Designing a minibinder for the ribonuclease P protein component

How does a small protein grip a surface where exposed backbone, hydrophobic side chains and positive charges lie side by side? Each calls for different chemistry, and any polar group stripped of water needs a new partner. That is the problem posed by this site on the ribonuclease P protein component from Bacillota. None of the binders here has been made or assayed; their structures and binding effects are all computed.

Target sequence: MVLKQNSDFRRAYGRGKSFSDPALVTYVLKNNRAGVCRMGITTSKKIGNAVERNRSRRIIRAAFRENLPNIKGGYDFIFVARTRTKSLKSTDVSKIMDKHLAKAGVKNK

Starting binder, 76 residues: NEGEYSVDNFTYEGETIYYWDENGKLKEKKLNKRDRLEMYLMELEMVYELMLEEGASKKKLKKVEKAMEKVMKKLQ

Here is the predicted structure of the unmutated complex.
Amino acid sequence: MVLKQNSDFRRAYGRGKSFSDPALVTYVLKNNRAGVCRMGITTSKKIGNAVERNRSRRIIRAAFRENLPNIKGGYDFIFVARTRTKSLKSTDVSKIMDKHLAKAGVKNK
Amino acid sequence: NEGEYSVDNFTYEGETIYYWDENGKLKEKKLNKRDRLEMYLMELEMVYELMLEEGASKKKLKKVEKAMEKVMKKLQ
């Protein structure tokens, strides 16, 4: 059977929520594993060279670990580095991430 | 180009499972092969949604759909 519309295709796959900032995109999806979170980081060649992409990943990873004690289990996360990410401190990105997590309703308070 | 989001332009770095043990202590471990595939599918879904918001062409959207179908076959 061929999917006829984008809405039909989207219904066939999971539906996460995305939150955008000039320095970070946060994508969140509920998983089936109570008490577990999985995390991935995505970079694009357009945001910089390999060194800059690695720095962006390090910044995002540190920001996530800072926020992790305040996150409910049962959610998966993908963070997208943007061009500005490499220019910020992990503490700056952590504040942005905290706002995204609050909007997503995944903080445990 | 010309959108920011494309299946060809991203490098996914699926990293870590975080979990809380019976005592509430935070633990971590690396993703296994199946977890990496599941998280990659999630990335493709994310890319698809972002491309829709950008107004990406049907051709570009179809390329992401094909990638998702391949991953789903591997997960069966």

In the starting model, the binder's first strand pairs with the target backbone from Gly35 to Lys45, while its first helix lies across the target's sheet. Every replacement below is made in the binder. Each mutant is built from the working design, initially the starting binder, and compared with it. Replacements are carried forward only when predicted binding improves.

1. What happens to binding with leucine in place of Met39 and lysine in place of Glu43? Result: It likely goes down. Leucine still meets target Arg38 and Asp76 but no longer reaches the target's own Met39. Lysine stays against target Thr42, giving up the glutamate's hydrogen bond to it and its contact with target Ile78. Either loss could matter, as could adding positive charge near a basic surface.

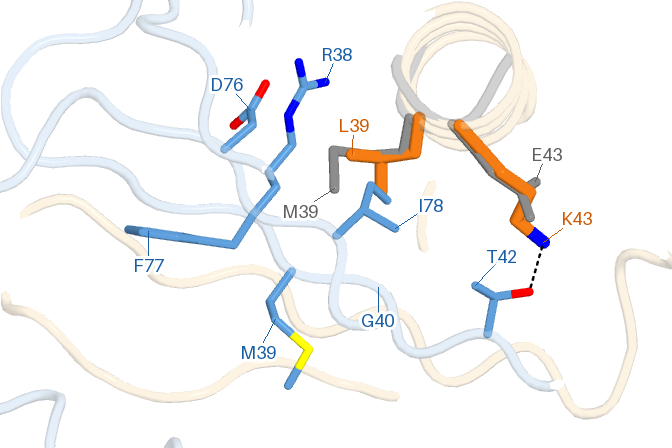
Leucine for binder Met39 and lysine for Glu43 near target Arg38, Met39 and Thr42, with old side chains gray, new ones orange and target residues blue. Only one of the repeated predictions is pictured each time, with dashes for its possible hydrogen bonds; the text goes by what most predictions agree on, which may be fewer bonds.

2. Would you expect lysine in place of Glu49 and phenylalanine in place of Leu50 to destabilise the complex? Result: No, the complex is likely stabilised. Leu50 has no lasting target contact, whereas the larger ring reaches target Ser18 and Val25. Lysine trades contact with target Tyr27 for contact with Gly14 and a hydrogen bond to the Gly16 backbone. Covering more of the sheet plausibly helps, though the credit cannot be divided. Both replacements enter the working design.

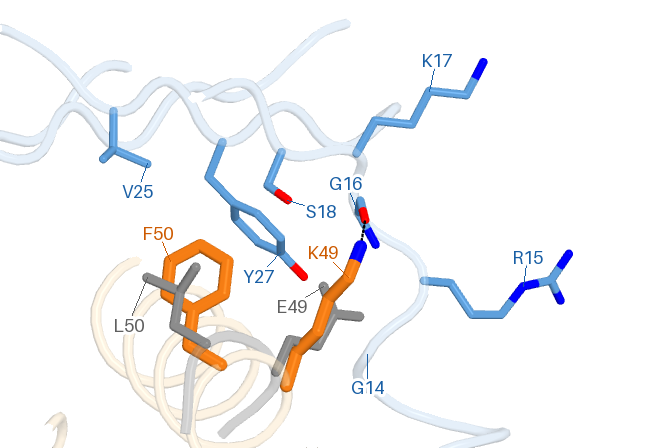
Lysine for binder Glu49 and phenylalanine for Leu50, with target Gly14, Gly16, Ser18, Val25 and Tyr27.

3. Should leucine in place of Ile17, with valine in place of Glu45, be avoided? Result: Not necessarily; the pair is predicted to be neutral. Leucine keeps contact with target Arg38 and adds Val36, which binder Tyr19 loses. Valine rests against target Tyr13 as glutamate does, and binder Leu41 and Met42 join it there. This reshuffled packing brings no evident advantage.

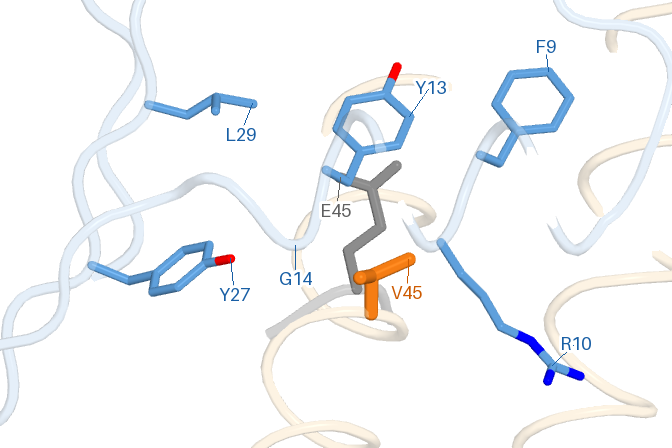
Valine for binder Glu45, with target Phe9, Arg10 and Tyr13.

4. Claim: a mutant with leucine in place of Glu13 and phenylalanine in place of Glu45 binds about as well as the working design. True or false? Result: True, as modelled. Position 13 loses its backbone hydrogen bond with target Ile41 and its salt bridge to Arg57, making hydrophobic contact with target Ile41 and Ile78 instead. Phenylalanine touches target Arg10 as well as Tyr13. New packing may offset the lost polar bonds.

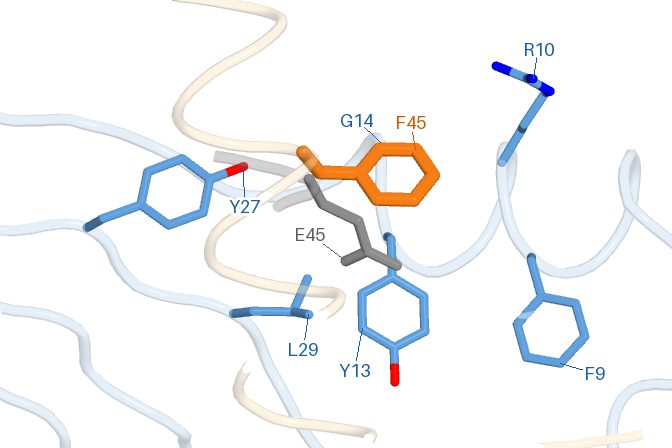
Phenylalanine for binder Glu45, with target Arg10 and Tyr13.

5. What happens to binding with alanine in place of Tyr18 and serine in place of Phe50? Result: It likely falls. Alanine preserves the backbone bond with target Cys37 and contact with Leu68, but cannot reach target Phe64. Serine lets go of target Ser18 and Val25. Removing aromatic bulk probably uncovers hydrophobic surface, although either site could be responsible.

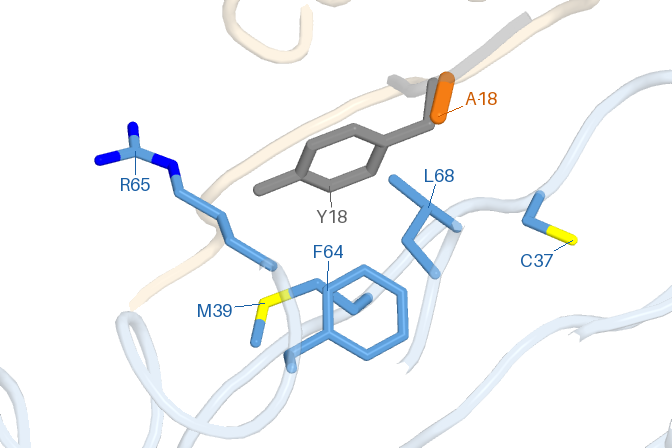
Alanine for binder Tyr18, with target Cys37, Phe64 and Leu68.

6. Would you expect glutamine in place of Glu2 and isoleucine in place of Met46 to destabilise the complex? Result: Yes, it is likely destabilised. Position 2 has no regular target partner in either form. Met46 reaches target Tyr27, Ile78 and Val80, while isoleucine meets Val25 and Tyr27; binder Met42 also loses target Val28 and Phe77. The shorter, branched side chain seems to fit this sheet less well than flexible methionine.

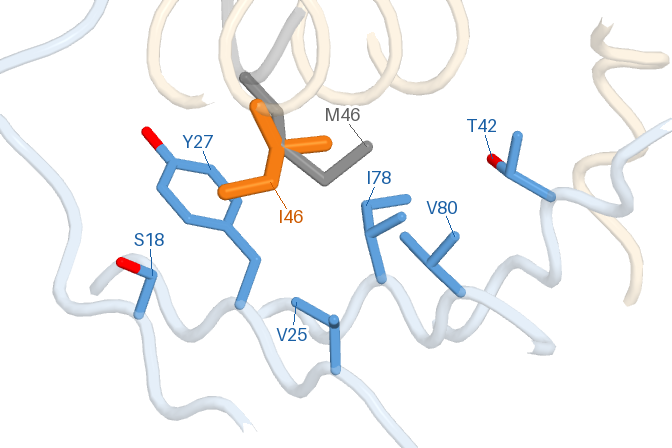
Isoleucine for binder Met46, with target Val25, Tyr27, Ile78 and Val80.

7. Should arginine in place of Glu28, with valine in place of Glu38, be avoided? Result: Not necessarily; computed binding is about the same. Arginine turns a salt bridge with target Arg65 into a meeting of like charges. Valine gives up a salt bridge with target Arg38 and only grazes it. The contacts do not explain this tolerance, though water may screen these charges.

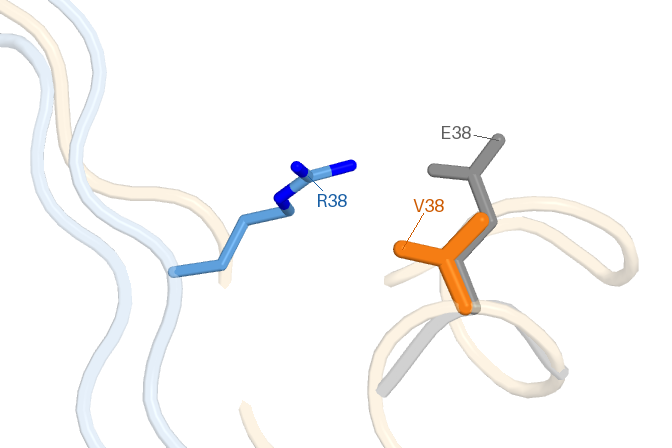
Valine for binder Glu38, with target Arg38.

8. Claim: methionine in place of both Phe10 and Glu45 leaves binding about equal. True or false? Result: True, according to the prediction. Phe10 spans target Thr42, Thr43, Ser44 and Val80, of which methionine retains only Thr42. Met45 extends beyond target Tyr13 to Arg10 and Gly14. Methionine may be hydrophobic enough to stand in for the ring, or gains along the helix may mask a loss.

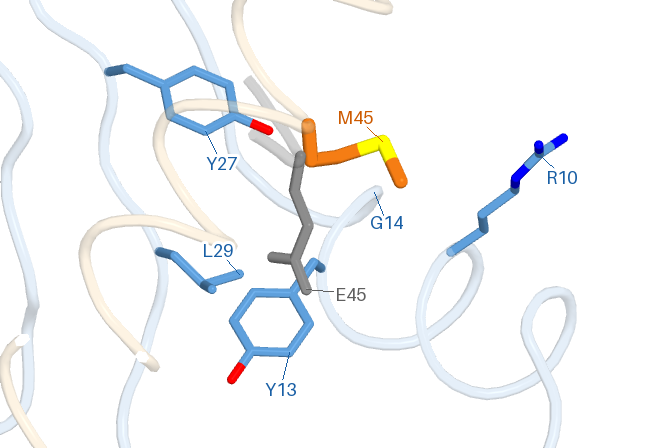
Methionine for binder Glu45, with target Arg10, Tyr13 and Gly14.

9. What happens to binding with aspartate in place of Glu2 and arginine in place of Leu26? Result: It likely stays put. Position 2 still makes no persistent contact. Arginine keeps the leucine's contact with target Leu68 and adds Pro69, perhaps because its long hydrocarbon stem can do much of a leucine's job.

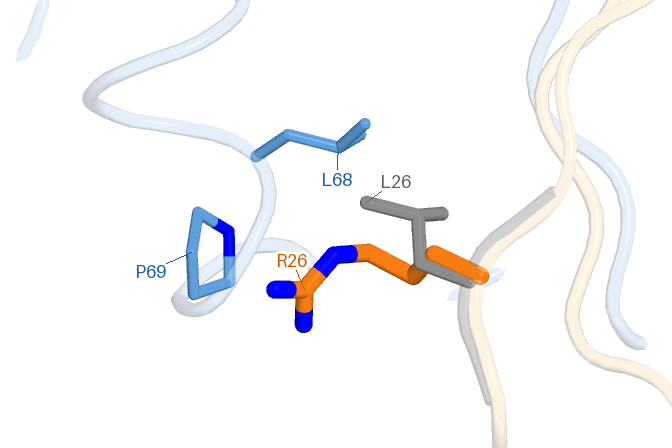
Arginine for binder Leu26, with target Leu68 and Pro69.

10. Would you expect proline in place of Glu4 and alanine in place of Asp35 to destabilise the complex? Result: Yes, predicted stability drops. Asp35 forms salt bridges with target Arg33 and Arg38, whereas alanine merely brushes Arg38. Proline loses a faint contact with target Lys46, and the bridge from binder Glu15 to target Arg61 also disappears. Lost charge pairing is a plausible cause, but proline's constraint on the loop may contribute.

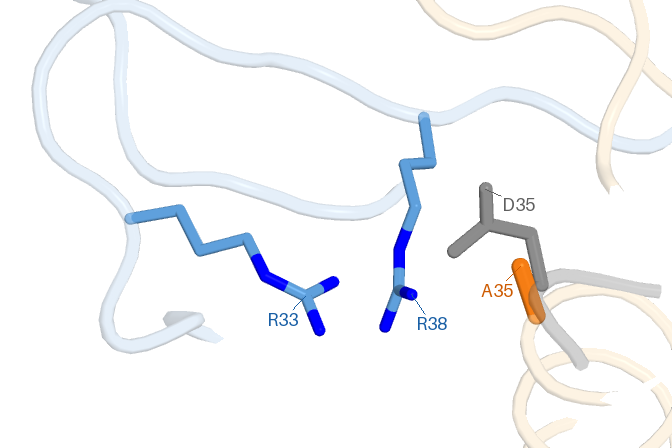
Alanine for binder Asp35, with target Arg33 and Arg38.

11. Should arginine in place of Glu15, with leucine in place of Glu45, be avoided? Result: Yes, predicted binding drops sharply. Glu15 makes a backbone bond with target Met39, lies along Met39 to Ile41, and pairs with target Arg61. Arginine keeps only glancing contact with target Met39 and Gly40. Position 45 shifts from target Tyr13 to Ala12. Since other hydrophobic residues at 45 appear in neutral mutants, the charge reversal at 15 is the likelier cause.

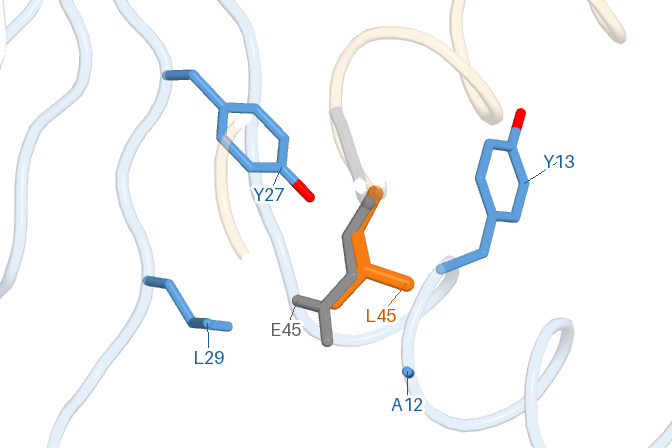
Leucine for binder Glu45, with target Ala12 and Tyr13.

12. Claim: a mutant with tyrosine in place of both Trp20 and Lys49 binds about as well as the working design. True or false? Result: True, they are expected to bind about equally. Tyr20 loses the backbone bond with target Gly35 and most of tryptophan's packing. Tyr49 leaves target Gly14 and Gly16 to lie against Arg10 and Arg15, hydrogen bonding to Arg10. The changes may cancel, or both may matter little.

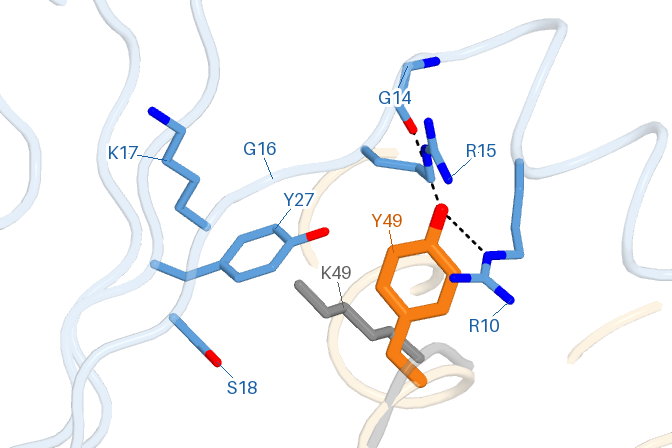
Tyrosine for binder Lys49, with target Arg10, Gly14, Arg15 and Gly16.

13. What happens to binding with glutamine in place of Glu13 and alanine in place of Thr16? Result: It likely goes up. Glutamine keeps the backbone bond with target Ile41 and still leans on Arg57, though without the salt bridge. Alanine keeps threonine's backbone bond with target Met39. These contacts do not account for the gain, and neither replacement is tested alone. Both join the working design.

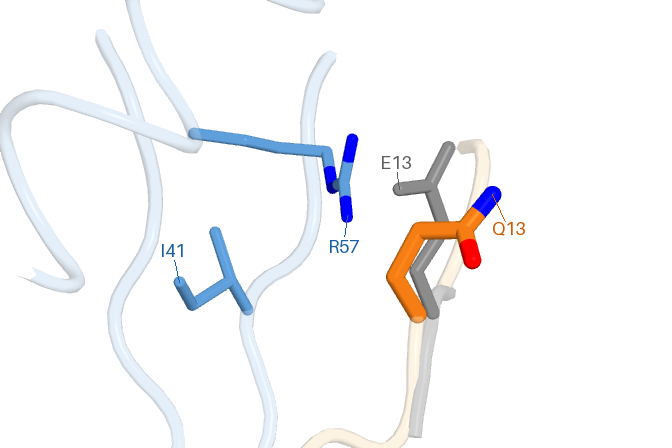
Glutamine for binder Glu13, with target Ile41 and Arg57.

14. Would you expect glutamate in place of both Phe10 and Thr11 to destabilise the complex? Result: Yes, the complex is likely less stable. Glu10 holds target Thr42 but loses Thr43, Ser44 and Val80. Glu11 keeps the backbone pairing with target Thr43, loses a hydrogen bond to Thr42, and gains salt bridges with target Arg53 and Arg57. Those new charge pairs apparently cannot make up for the missing ring.

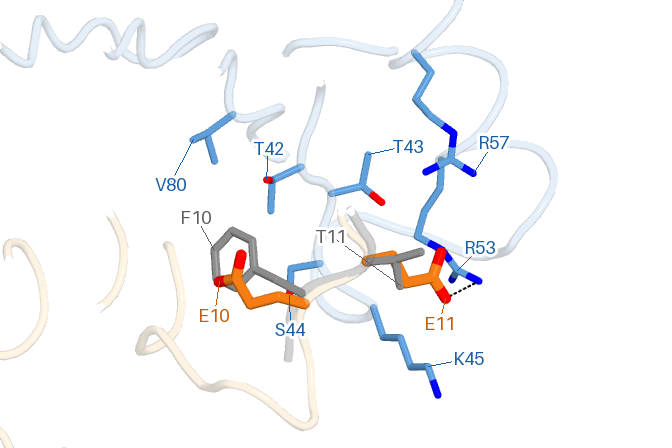
Glutamate for binder Phe10 and Thr11, with target Thr42, Thr43, Arg53, Arg57 and Val80.

15. Should glycine in place of Tyr18, with leucine in place of Glu65, be avoided? Result: Yes, binding is predicted to drop. Glycine retains the backbone bond with target Cys37 but abandons Phe64 and Leu68, and binder Trp20 loses target Cys37 and Gly73. Leucine touches target Phe9 just as glutamate does. Together with mutant 5, this points to the Tyr18 ring; glycine may also loosen the strand.

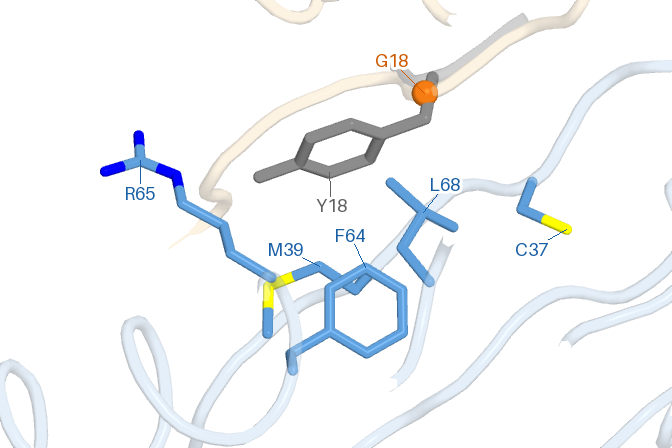
Glycine for binder Tyr18, with target Cys37, Phe64 and Leu68.

16. Claim: serine in place of Phe10 and methionine in place of Glu45 leave binding about equal. True or false? Result: False; the mutant is predicted to bind worse. Serine only skims target Thr42 to Ser44 and misses Val80. Glu45, which in the present working design forms a salt bridge with target Arg15, gives way to methionine contacts with target Arg10, Tyr13 and Gly14. Neutral mutant 8 also carries Met45, so suspicion falls on the small, polar serine, although the backgrounds differ.

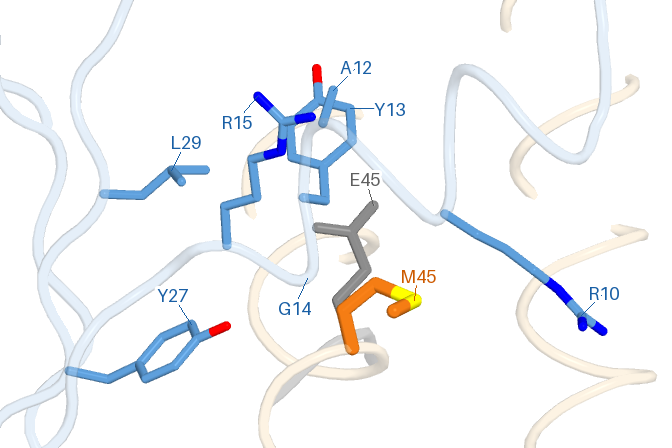
Methionine for binder Glu45, with target Arg10, Tyr13, Gly14 and Arg15.

17. What happens to binding with alanine in place of Phe10 and tyrosine in place of Lys49? Result: It likely falls steeply. Alanine scarcely reaches the target patch that the ring covers. Nearby, binder Gly3, Glu4 and Thr11 lose their bonds to target Lys46, Arg82 and Thr42, respectively. Tyrosine meets target Arg10, replacing lysine's now faint contacts around target Gly16. Because mutant 12 tolerates Tyr49, the loss of Phe10 probably dominates, perhaps by unsettling the adjoining loop.

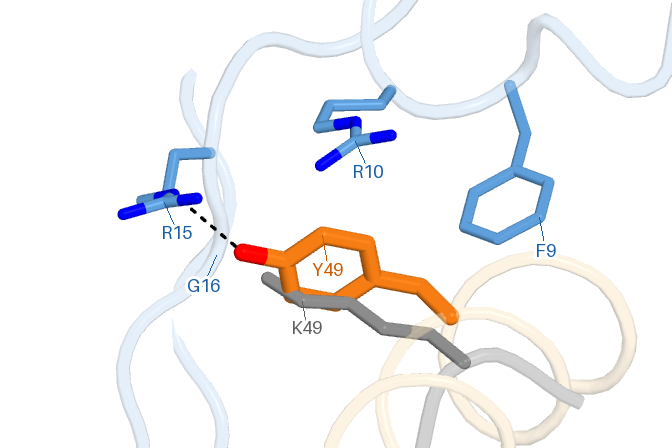
Tyrosine for binder Lys49, with target Arg10, Arg15 and Gly16, and the old binder overlaid on the new pose.

18. Would you expect glutamate in place of Thr11 and isoleucine in place of Leu26 to destabilise the complex? Result: No, stability likely stays the same. Glutamate maintains backbone pairing with target Thr43 and exchanges a hydrogen bond to Thr42 for a salt bridge with target Arg53. Isoleucine keeps contact with target Leu68. The tolerance of Glu11 here suggests that mutant 14 suffers mainly from its change at position 10.

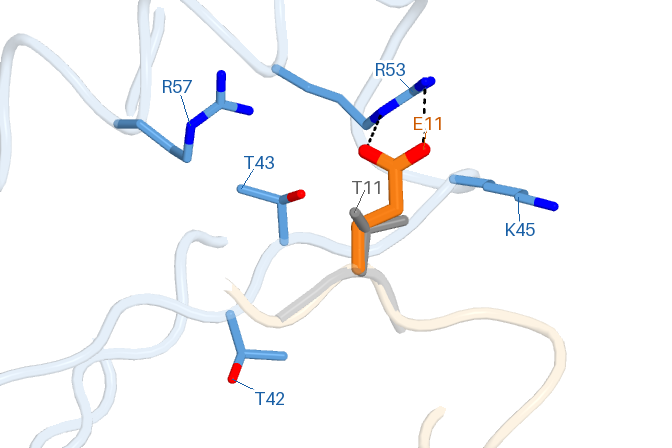
Glutamate for binder Thr11, with target Thr42, Thr43 and Arg53.

19. Should glutamate in place of Phe10, with methionine in place of Glu45, be avoided? Result: Yes, modelled binding weakens. Of the ring's target partners, glutamate keeps only Ser44. Methionine exchanges the salt bridge with target Arg15 for contact with target Phe9 and Ala12. Either may contribute, but the pattern again suggests that a polar side chain cannot supply the packing of Phe10.

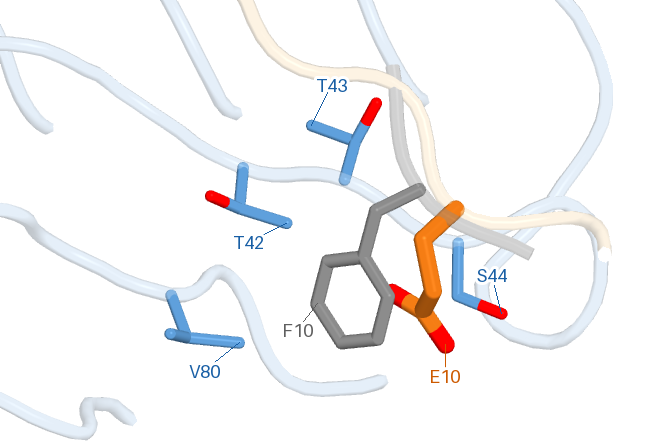
Glutamate for binder Phe10, with target Thr42, Thr43, Ser44 and Val80.

The best design overall is mutant 13, which carries Gln13 and Ala16 along with Lys49 and Phe50 from mutant 2. It is predicted to bind far better than the starting binder, and its interface is modelled with confidence.

Final sequence: NEGEYSVDNFTYQGEAIYYWDENGKLKEKKLNKRDRLEMYLMELEMVYKFMLEEGASKKKLKKVEKAMEKVMKKLQ

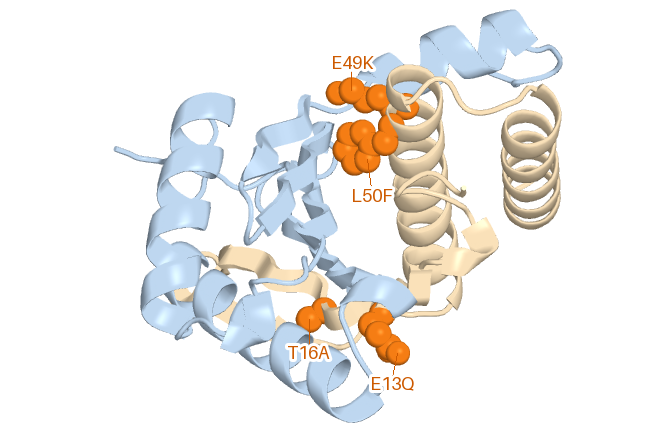
The whole final complex, with the target pale blue, the binder pale orange and side chains that differ from the start as orange spheres.

What does this target want from a binder? The predictions favor a strand that pairs with the target's backbone and carries a large hydrophobic side chain near each end. Binder Phe10 covers target Thr42 to Ser44 and Val80, with methionine the only substitute seen in a neutral mutant, and binder Tyr18 covers target Phe64 and Leu68. Between them, binder Gln13 and Ala16 are favored as a pair.

On the first helix, the models favor flexible methionines at binder positions 39, 42 and 46 against the target's sheet, though 42 is never varied. They also favor binder Glu43 beside target Thr42, and binder Lys49 together with Phe50. Acidic side chains appear most useful at binder position 15, facing target Arg57 and Arg61, and at 35, facing target Arg33 and Arg38. Other salt bridges seem dispensable, and binder positions 11, 17, 26, 28, 38 and 45 each accept different side chains in neutral mutants.

Because replacements always come in pairs, these assignments remain inferences. With that caution, the predictions argue against small or polar residues at binder position 10, removing the ring at 18, positive charge at 15 or 43, losing the acid at 35, and branched isoleucine at 46.